User: One arginine stands out at this site, on a target strand beside a phenylalanine and close to an acidic helical patch. The target is a Clostridium family 2 glycosyltransferase, possibly just one domain of it, and the binder is a nanobody.

Target: LYMEKLVSIAIVNWNGEKYLYKCIKSLLNQNYKNIEIIVIDNDSTDNSVKIIEENFLDSIKLFRNKNTGYAD

Starting nanobody: DVQLVESGGGLVQAGGSLRVSCAASGRTISRYTIGWFRQAPGKEREFVAAINGYDGSTYYADSVKGRFTISRDSAKNTVYLQMNSLKPEDTAVYYCAAGVPYINPGTIDVGDVNYWGQGTQVTVSS

Folding the sequences together gives this model.
């Protein structure tokens, strides 16, 4: 019996507002269903986070990546 | 956007207990780190406690460990802070705070917060 293996897809995003919607939408529409999508936002200043919050928050995991904020 | 409304603040005797609540709307709390900061007069806003939306992990400031418990009710989209063994030093405005979780978890700085509530006053008399 073959069990469908989970595929984890990580997207590292920095100021990618022009591409992010289409990228995530395309991944969600794939025929392979056992996926998780993880977006790591590298402190974007564009609408990247807002796009995810408004359109994909229930479908993916969103994290921020803090470069050196606590250690400075 | 996420709107946060605190309730449950008030006047309590030292040694007593109080529970404050943070009702969230607009988006589900299960995708955010939700927590509490507090600010006493003349002091900077300081971290108190947080709960991670993805895995439910909890974090506490050293000054409140063992006395305060953060919890959530996802069905009500609400986070609670149970405050026991209260001291006059706990007197502050308590603010609910929400932010996109960091991949490197830990305590939360004020600058990490994306959404703030209006605050609820907690006063502990001696």
């Amino acid at each position: 019996l073959y069990m469908e293996k989970l595929v984890s897809i990580a997207i590292v995003n920095w100021n990618g507002e022009k591409y992010l919607y289409k990228c995530i939408k395309s991944l969600l529409n794939q025929n392979y269903k056992n996926i998780e999508i993880i977006v790591i936002d590298n402190d974007s200043t564009d609408n990247s986070v807002k796009i995810i919050e408004e359109n994909f928050l229930d479908s993916i995991k969103l994290f921020r990546n803090k470069n050196t904020g606590y250690a400075d | 956007d996420v709107q946060l409304v605190e309730s449950g603040g008030g006047l309590v005797q030292a040694g007593g207990s109080l529970r404050v609540s943070c009702a969230a709307s607009g988006r589900t709390i299960s995708r955010y780190t939700i927590g509490w900061f507090r600010q006493a007069p003349g002091k900077e806003r300081e971290f108190v406690a947080a709960i991670n939306g993805y895995d439910g992990s909890t974090y506490y400031a050293d000054s409140v460990k063992g006395r305060f418990t953060i919890s959530r009710d996802s069905a009500k989209n609400t986070v609670y802070l149970q405050m026991n063994s209260l001291k006059p030093e706990d007197t502050a405005v308590y603010y609910c705070a929400a932010g996109v979780p960091y991949i490197n978890p830990g305590t939360i700085d004020v600058g990490d917060v994306n959404y703030w509530g209006q605050g609820t006053q907690v006063t502990v008399s001696s």

How should I read the results?

Model: Every structure and binding effect here is a computed prediction, not a measurement. Numbering is sequential along each chain, not by an antibody scheme. That arginine is the target's Arg64, on the strand beginning at Lys61, with Lys66 in the following loop and Glu53, Leu57 and Asp58 in the helical patch. All replacements are in the nanobody, and each mutant is made from and compared with the working design, the best so far.

User: What does lysine in place of Arg31 do in CDR1?

Model: It is predicted to be neutral and is not adopted. Arginine packs against the target's Leu57 and Asp58 and hydrogen-bonds to their backbones. Lysine keeps only the Leu57 contacts, so a long, positive hydrogen-bond donor seems sufficient.

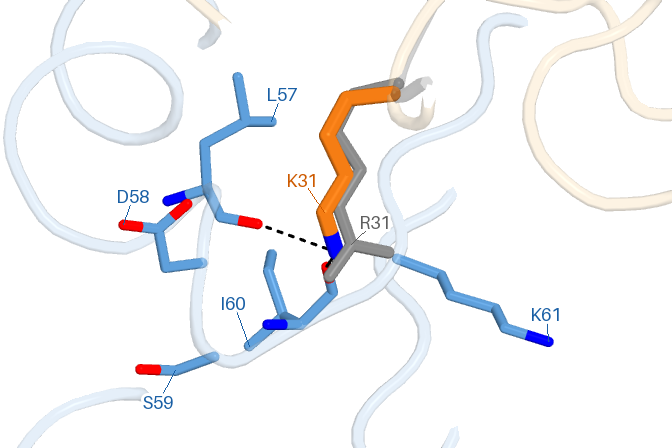
Lysine (orange) in place of Arg31 (gray), with target residues Leu57 to Lys61 in blue. These views use one predicted model apiece and draw its polar contacts as dashes; the text follows the consensus of the predictions, so the two can differ.

User: And asparagine in place of Arg31?

Model: A large loss is predicted, with no reliable binding pose. Asparagine can donate hydrogen bonds too, but it is uncharged and probably too short to reach the target backbone at Leu57.

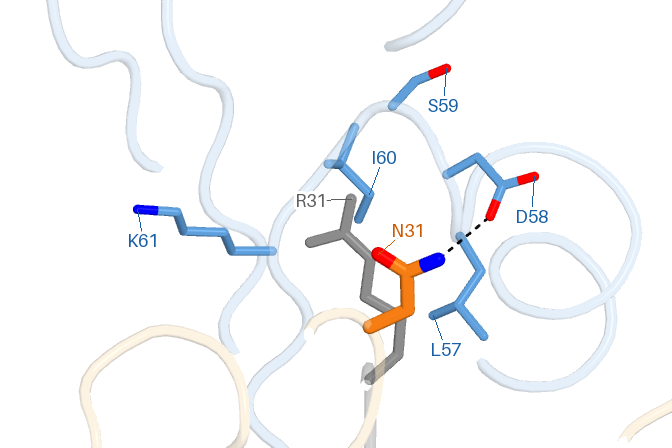
Asparagine in place of Arg31, near target Leu57 to Lys61.

User: What about tryptophan in place of Tyr115, in CDR3?

Model: That is predicted to be deleterious. Tyrosine hydrogen-bonds to the target's Glu53, and the bulkier tryptophan lacks its hydroxyl. This may be the reason, though the mutant's pose is uncertain.

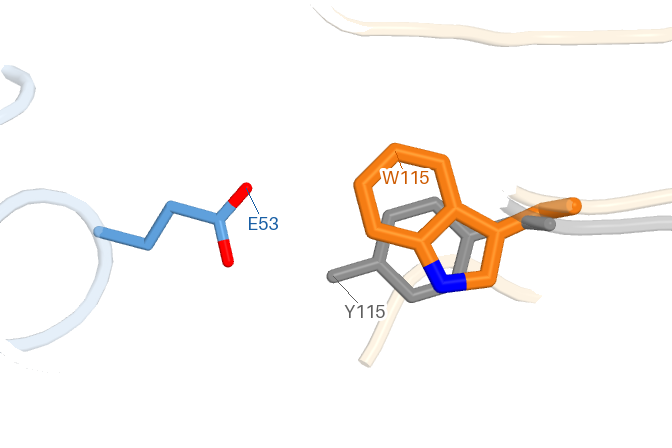
Tryptophan in place of Tyr115, beside target Glu53.

User: One mutant combines isoleucine in place of Arg31, tryptophan in place of Tyr54 and tyrosine in place of Val100. How does it fare?

Model: The prediction is a loss. The original residues, one from each CDR, engage the target at Leu57 and Asp58, Lys61 to Phe63, and Leu62 to Arg64, respectively. Isoleucine gives up side-chain hydrogen bonding and the others add bulk, but the complex is too poorly defined to single out a cause.

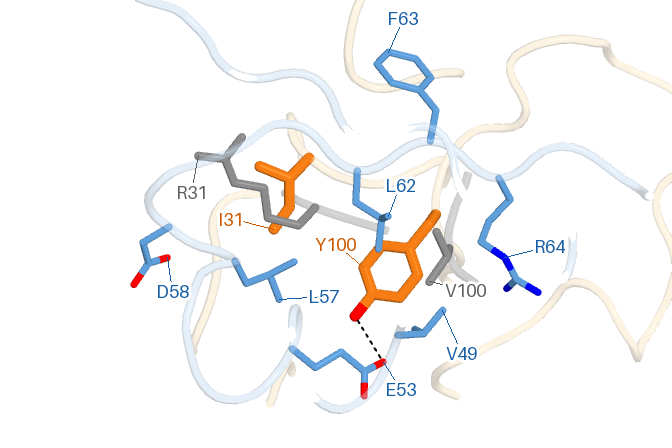
Tyrosine in place of Val100 and isoleucine in place of Arg31, with target residues including Leu57, Asp58 and Leu62 to Arg64.

User: What happens with tryptophan in place of Tyr32, in CDR1?

Model: It is predicted to be strongly deleterious, and no dependable pose emerges. Tyrosine donates a hydrogen bond to the target's Glu53 while resting against Leu57. A larger ring with its donor elsewhere may be unable to do both.

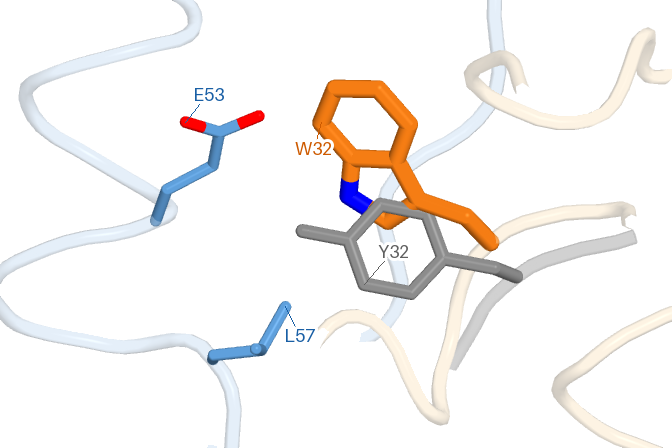
Tryptophan in place of Tyr32, beside target Glu53 and Leu57.

User: Suppose tryptophan in place of Tyr32 comes with glutamate in place of Tyr102.

Model: The pair gives a predicted loss, though smaller than tryptophan's alone. Trp32 packs against the target's Val49 and Glu53 without the hydrogen bond. In CDR3, Tyr102 hydrogen-bonds to target Arg64 and lies along Arg64 to Lys66, whereas glutamate touches just Arg64 and forms a salt bridge with it. The binder's Asp112 also pairs with Arg64, and its Arg31 with Asp58. These charge pairs may partly offset the tryptophan.

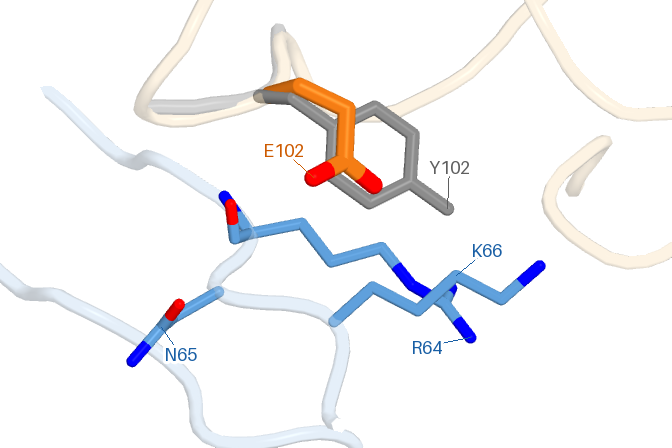
Glutamate in place of Tyr102, beside target Arg64, Asn65 and Lys66.

User: How about aspartate in place of Tyr54, in CDR2?

Model: The predicted loss is large. Tyrosine lies against the target's Lys61 and Phe63 and hydrogen-bonds to the Leu62 backbone. The mutant cannot be placed reliably, which suggests that a negative charge near Lys61 is no substitute for the ring's packing.

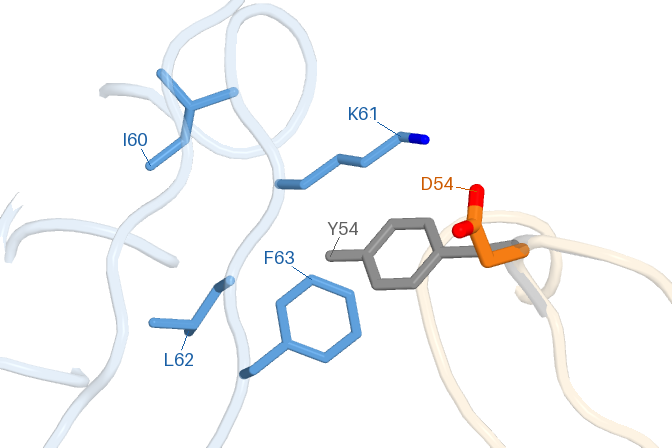
Aspartate in place of Tyr54, overlaid on the earlier design's pose near target Ile60 to Phe63.

User: What does glycine in place of Asp109 do?

Model: It is predicted to be beneficial, and this mutant becomes the working design. The CDR3 aspartate only grazes the target's Lys66, and glycine makes no lasting contact. However, the binder's Val100 gains a backbone hydrogen bond to target Arg64, so added flexibility may help the loop settle against the strand.

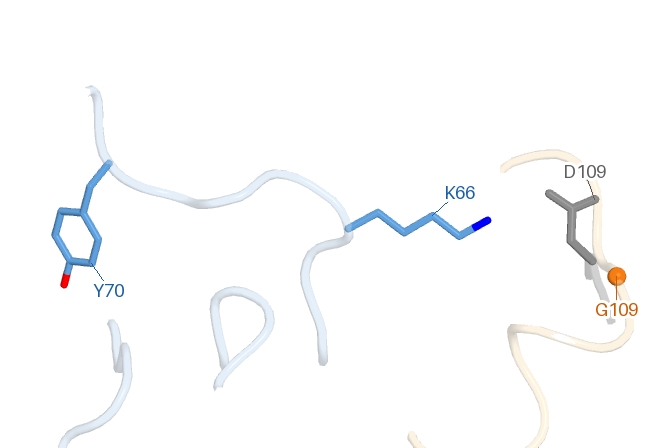
Glycine in place of Asp109, near target Lys66 and Tyr70.

User: And aspartate in place of Thr107, in the same loop?

Model: That brings a large predicted loss, with no trustworthy pose. Threonine only brushes the target's Lys66, and an acid might be expected to suit a lysine, so the contacts do not explain the result.

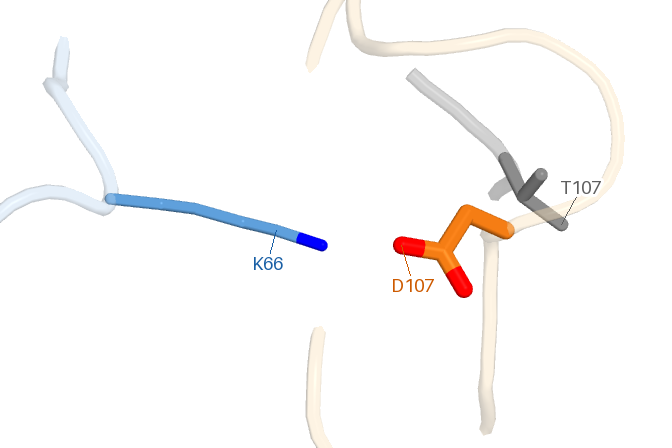
Aspartate in place of Thr107, overlaid on the earlier design's pose near target Lys66.

User: What about valine in place of Tyr54 with serine in place of Gly99?

Model: Together they are predicted to be deleterious. Serine turns a glancing CDR3 contact with the target's Arg64 into a hydrogen bond, but valine loses tyrosine's hold on Lys61 to Phe63, and the binder's Arg31 stops packing against Asp58. The lost packing plausibly outweighs the new bond.

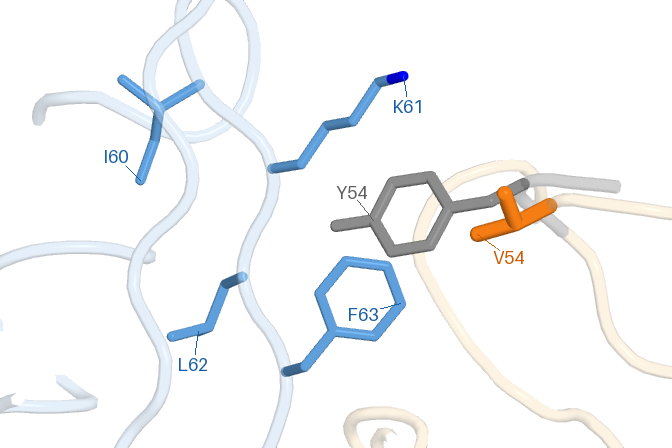
Valine in place of Tyr54, near target Ile60 to Phe63.

User: How does leucine in place of Tyr54 fare with glutamine in place of Asp112?

Model: A large loss is predicted, and the pose is uncertain. Leucine lacks the flat ring that covers the target's Lys61 and Phe63, while glutamine lacks the charge for CDR3's salt bridge from Asp112 to Lys66. Either could be responsible.

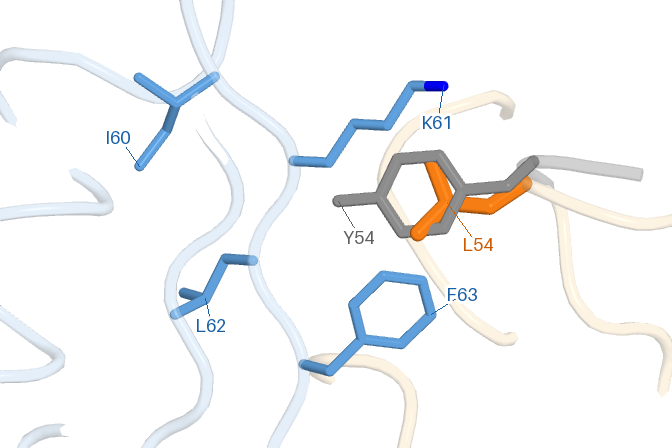
Leucine in place of Tyr54, near target Ile60 to Phe63.

User: What of tyrosine in place of Ile103?

Model: It is predicted to be strongly deleterious. This CDR3 isoleucine nestles against the target's Phe63 and Asn65 and pairs backbone to backbone with Arg64. A long, rigid ring may not fit there, although the mutant gives no dependable pose to check.

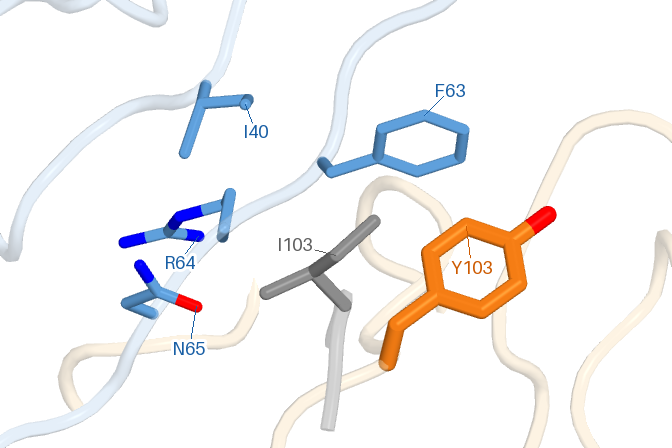
Tyrosine in place of Ile103, near target Ile40 and Phe63 to Asn65.

User: And tryptophan in place of Asp112?

Model: The predicted loss is large, with no well-defined complex. Aspartate has a salt bridge to the target's Lys66 and a backbone hydrogen bond with Arg64. A bulky, uncharged ring probably suits this positive patch poorly.

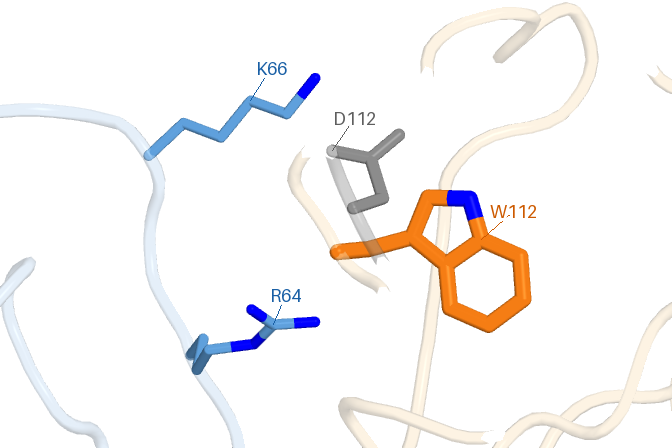
Tryptophan in place of Asp112, overlaid on the earlier design's pose near target Arg64 and Lys66.

User: In CDR1, what about lysine in place of Thr28 with phenylalanine in place of Arg31?

Model: This mutant is predicted to be highly deleterious, and its placement is unreliable. Threonine makes only slight contact with the target's Asp58, whereas arginine hydrogen-bonds to the backbone there and at Leu57. Phenylalanine's side chain cannot do that, making it the likelier cause, though the effects are not separated.

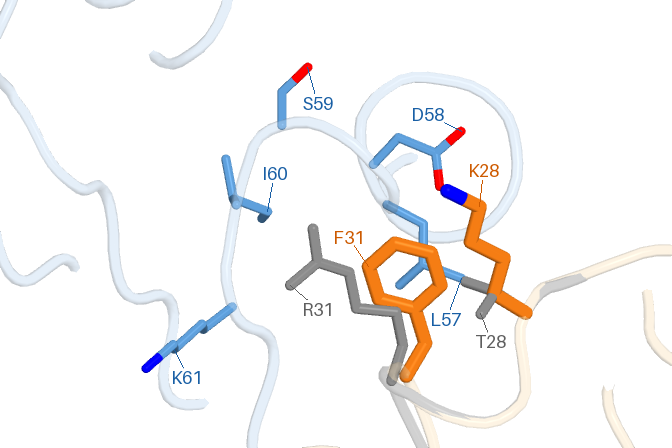
Phenylalanine in place of Arg31 and lysine in place of Thr28, overlaid on the earlier design's pose near target Leu57 to Lys61.

User: What comes of valine in place of Gly99, glycine in place of Pro101 and leucine in place of Ile103?

Model: They give a predicted gain, and all three enter the working design. Val99, like glycine, only skims the target's Arg64. Gly101 gives up proline's packing on Phe63 and backbone pairing with Arg64. Position 103 also loses its backbone pairing, and its packing moves from Phe63 and Asn65 to Arg64 and Lys66.

Elsewhere, the binder's Val100 gains packing against target Val49 and Glu53, Arg27 trades its Glu53 salt bridge for a bond to that residue's backbone, and Tyr54 loses its bond to Leu62. CDR3 appears to reseat itself, perhaps improving hydrophobic packing, but no single replacement can take the credit.

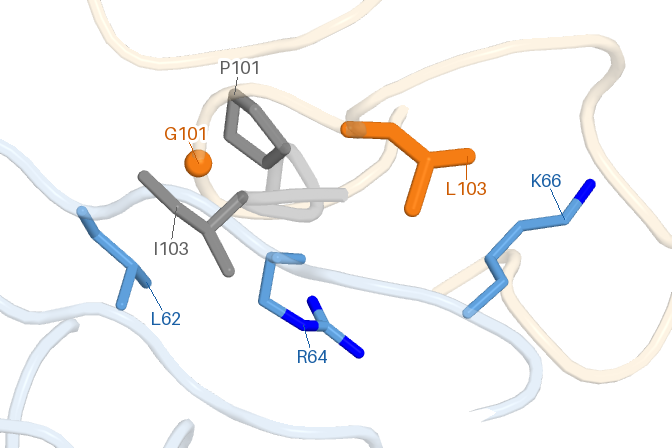
Leucine in place of Ile103 and glycine in place of Pro101, with the old binder overlaid on the new pose near target Leu62, Arg64 and Lys66.

User: What about tyrosine in place of Leu103 with asparagine in place of Tyr115?

Model: A loss is predicted. Tyr103 packs against the target's Arg64 and Lys66 as leucine does, but the short Asn115 hardly reaches Glu53, losing tyrosine's hydrogen bond and packing. That points toward position 115 without isolating it.

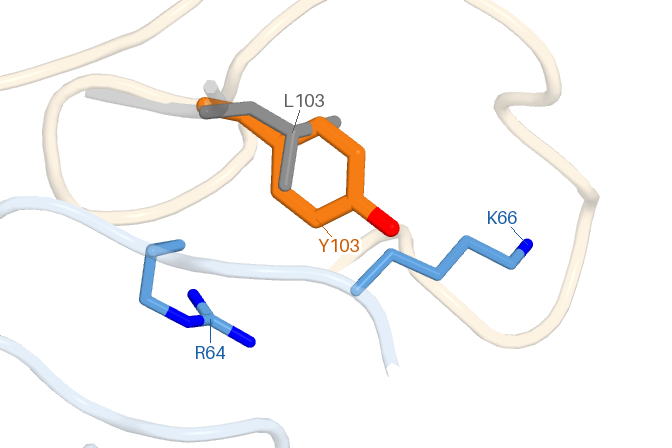
Tyrosine in place of Leu103, beside target Arg64 and Lys66.

User: And leucine in place of Val100?

Model: It is predicted to be strongly deleterious. Both residues pack against the target's Val49 and Glu53 and keep the backbone bond with Arg64, but leucine touches Leu62 instead of Leu57. So modest a change hardly explains the size of the loss, though the space may favor valine's compact shape.

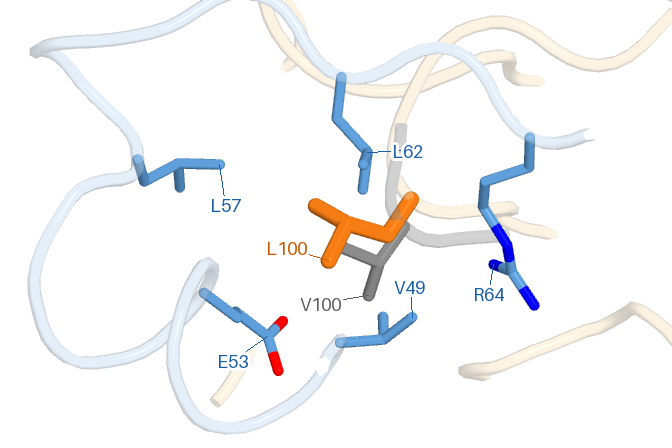
Leucine in place of Val100, among target Val49, Glu53, Leu57, Leu62 and Arg64.

User: What does alanine in place of Gly106 do with aspartate in place of Thr107?

Model: The pair is predicted to be beneficial and joins the working design. Neither residue at 106 makes sustained target contact. Aspartate packs against the target's Lys66, replacing threonine's backbone hydrogen bond, while the binder's Asn104 and Asn114 lose bonds to Arg64. These contacts do not readily explain the gain. The same aspartate gives a large predicted loss earlier, so its effect seems to depend on Ala106, the reshaped CDR3, or both.

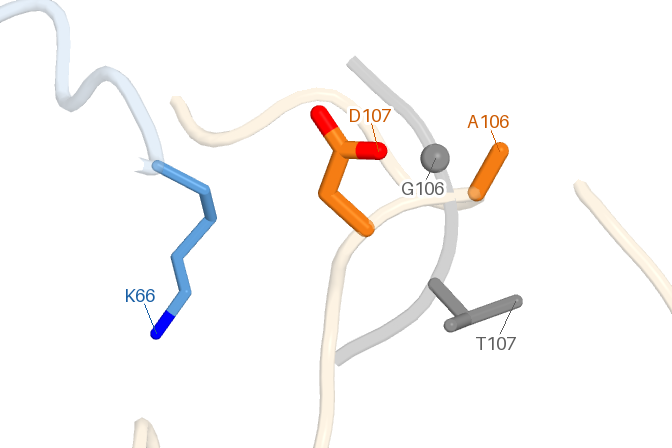
Aspartate in place of Thr107 and alanine in place of Gly106, near target Lys66.

User: How about phenylalanine in place of Tyr32, glutamine in place of Val100 and asparagine in place of Tyr115?

Model: The prediction is a large loss, without a reliable pose. Both tyrosine hydroxyls that bond to the target's Glu53 disappear, and a polar side chain replaces the valine against Val49 and Leu57. Any of these could contribute.

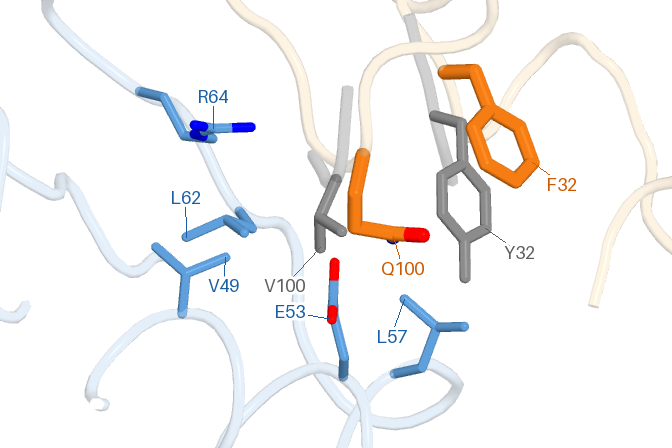
Glutamine in place of Val100 and phenylalanine in place of Tyr32, near target Val49, Glu53, Leu57, Leu62 and Arg64.

User: Which design is best overall?

Model: It is the working design carrying Val99, Gly101, Leu103, Ala106, Asp107 and Gly109, all in CDR3. It shows a large predicted gain over the start, with a confidently modelled interface.

Final nanobody: DVQLVESGGGLVQAGGSLRVSCAASGRTISRYTIGWFRQAPGKEREFVAAINGYDGSTYYADSVKGRFTISRDSAKNTVYLQMNSLKPEDTAVYYCAAVVGYLNPADIGVGDVNYWGQGTQVTVSS

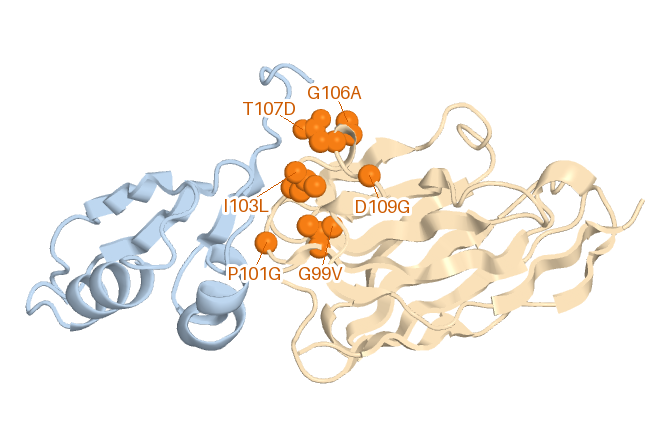
The final complex, with the target pale blue, the binder pale orange and side chains that differ from the start as orange spheres.

User: So what does this target want from a binder?

Model: At the helical patch, the predictions favor tyrosines at binder positions 32 and 115 to hydrogen-bond with target Glu53, a compact valine at 100 against Val49 and Leu57, and arginine or lysine at 31 to reach the backbone around Leu57.

Along the strand, they favor Tyr54 and Tyr102 against target Lys61 and Phe63, with the Tyr102 backbone pairing with Leu62 and Arg64. Beyond that, they favor an aliphatic residue at 103 against Arg64 and Lys66, and aspartate at 112 for the Lys66 salt bridge. Glycine at 109 is favored despite making no steady contact, while the other CDR3 replacements are supported only in their combinations.

They disfavor short or nonpolar residues at 31, giving up the tyrosine at 32, 54 or 115, and extra bulk at 100, 103 or 112. An added acid near a target lysine is favored only in some settings, apparently when the surrounding loop can accommodate it.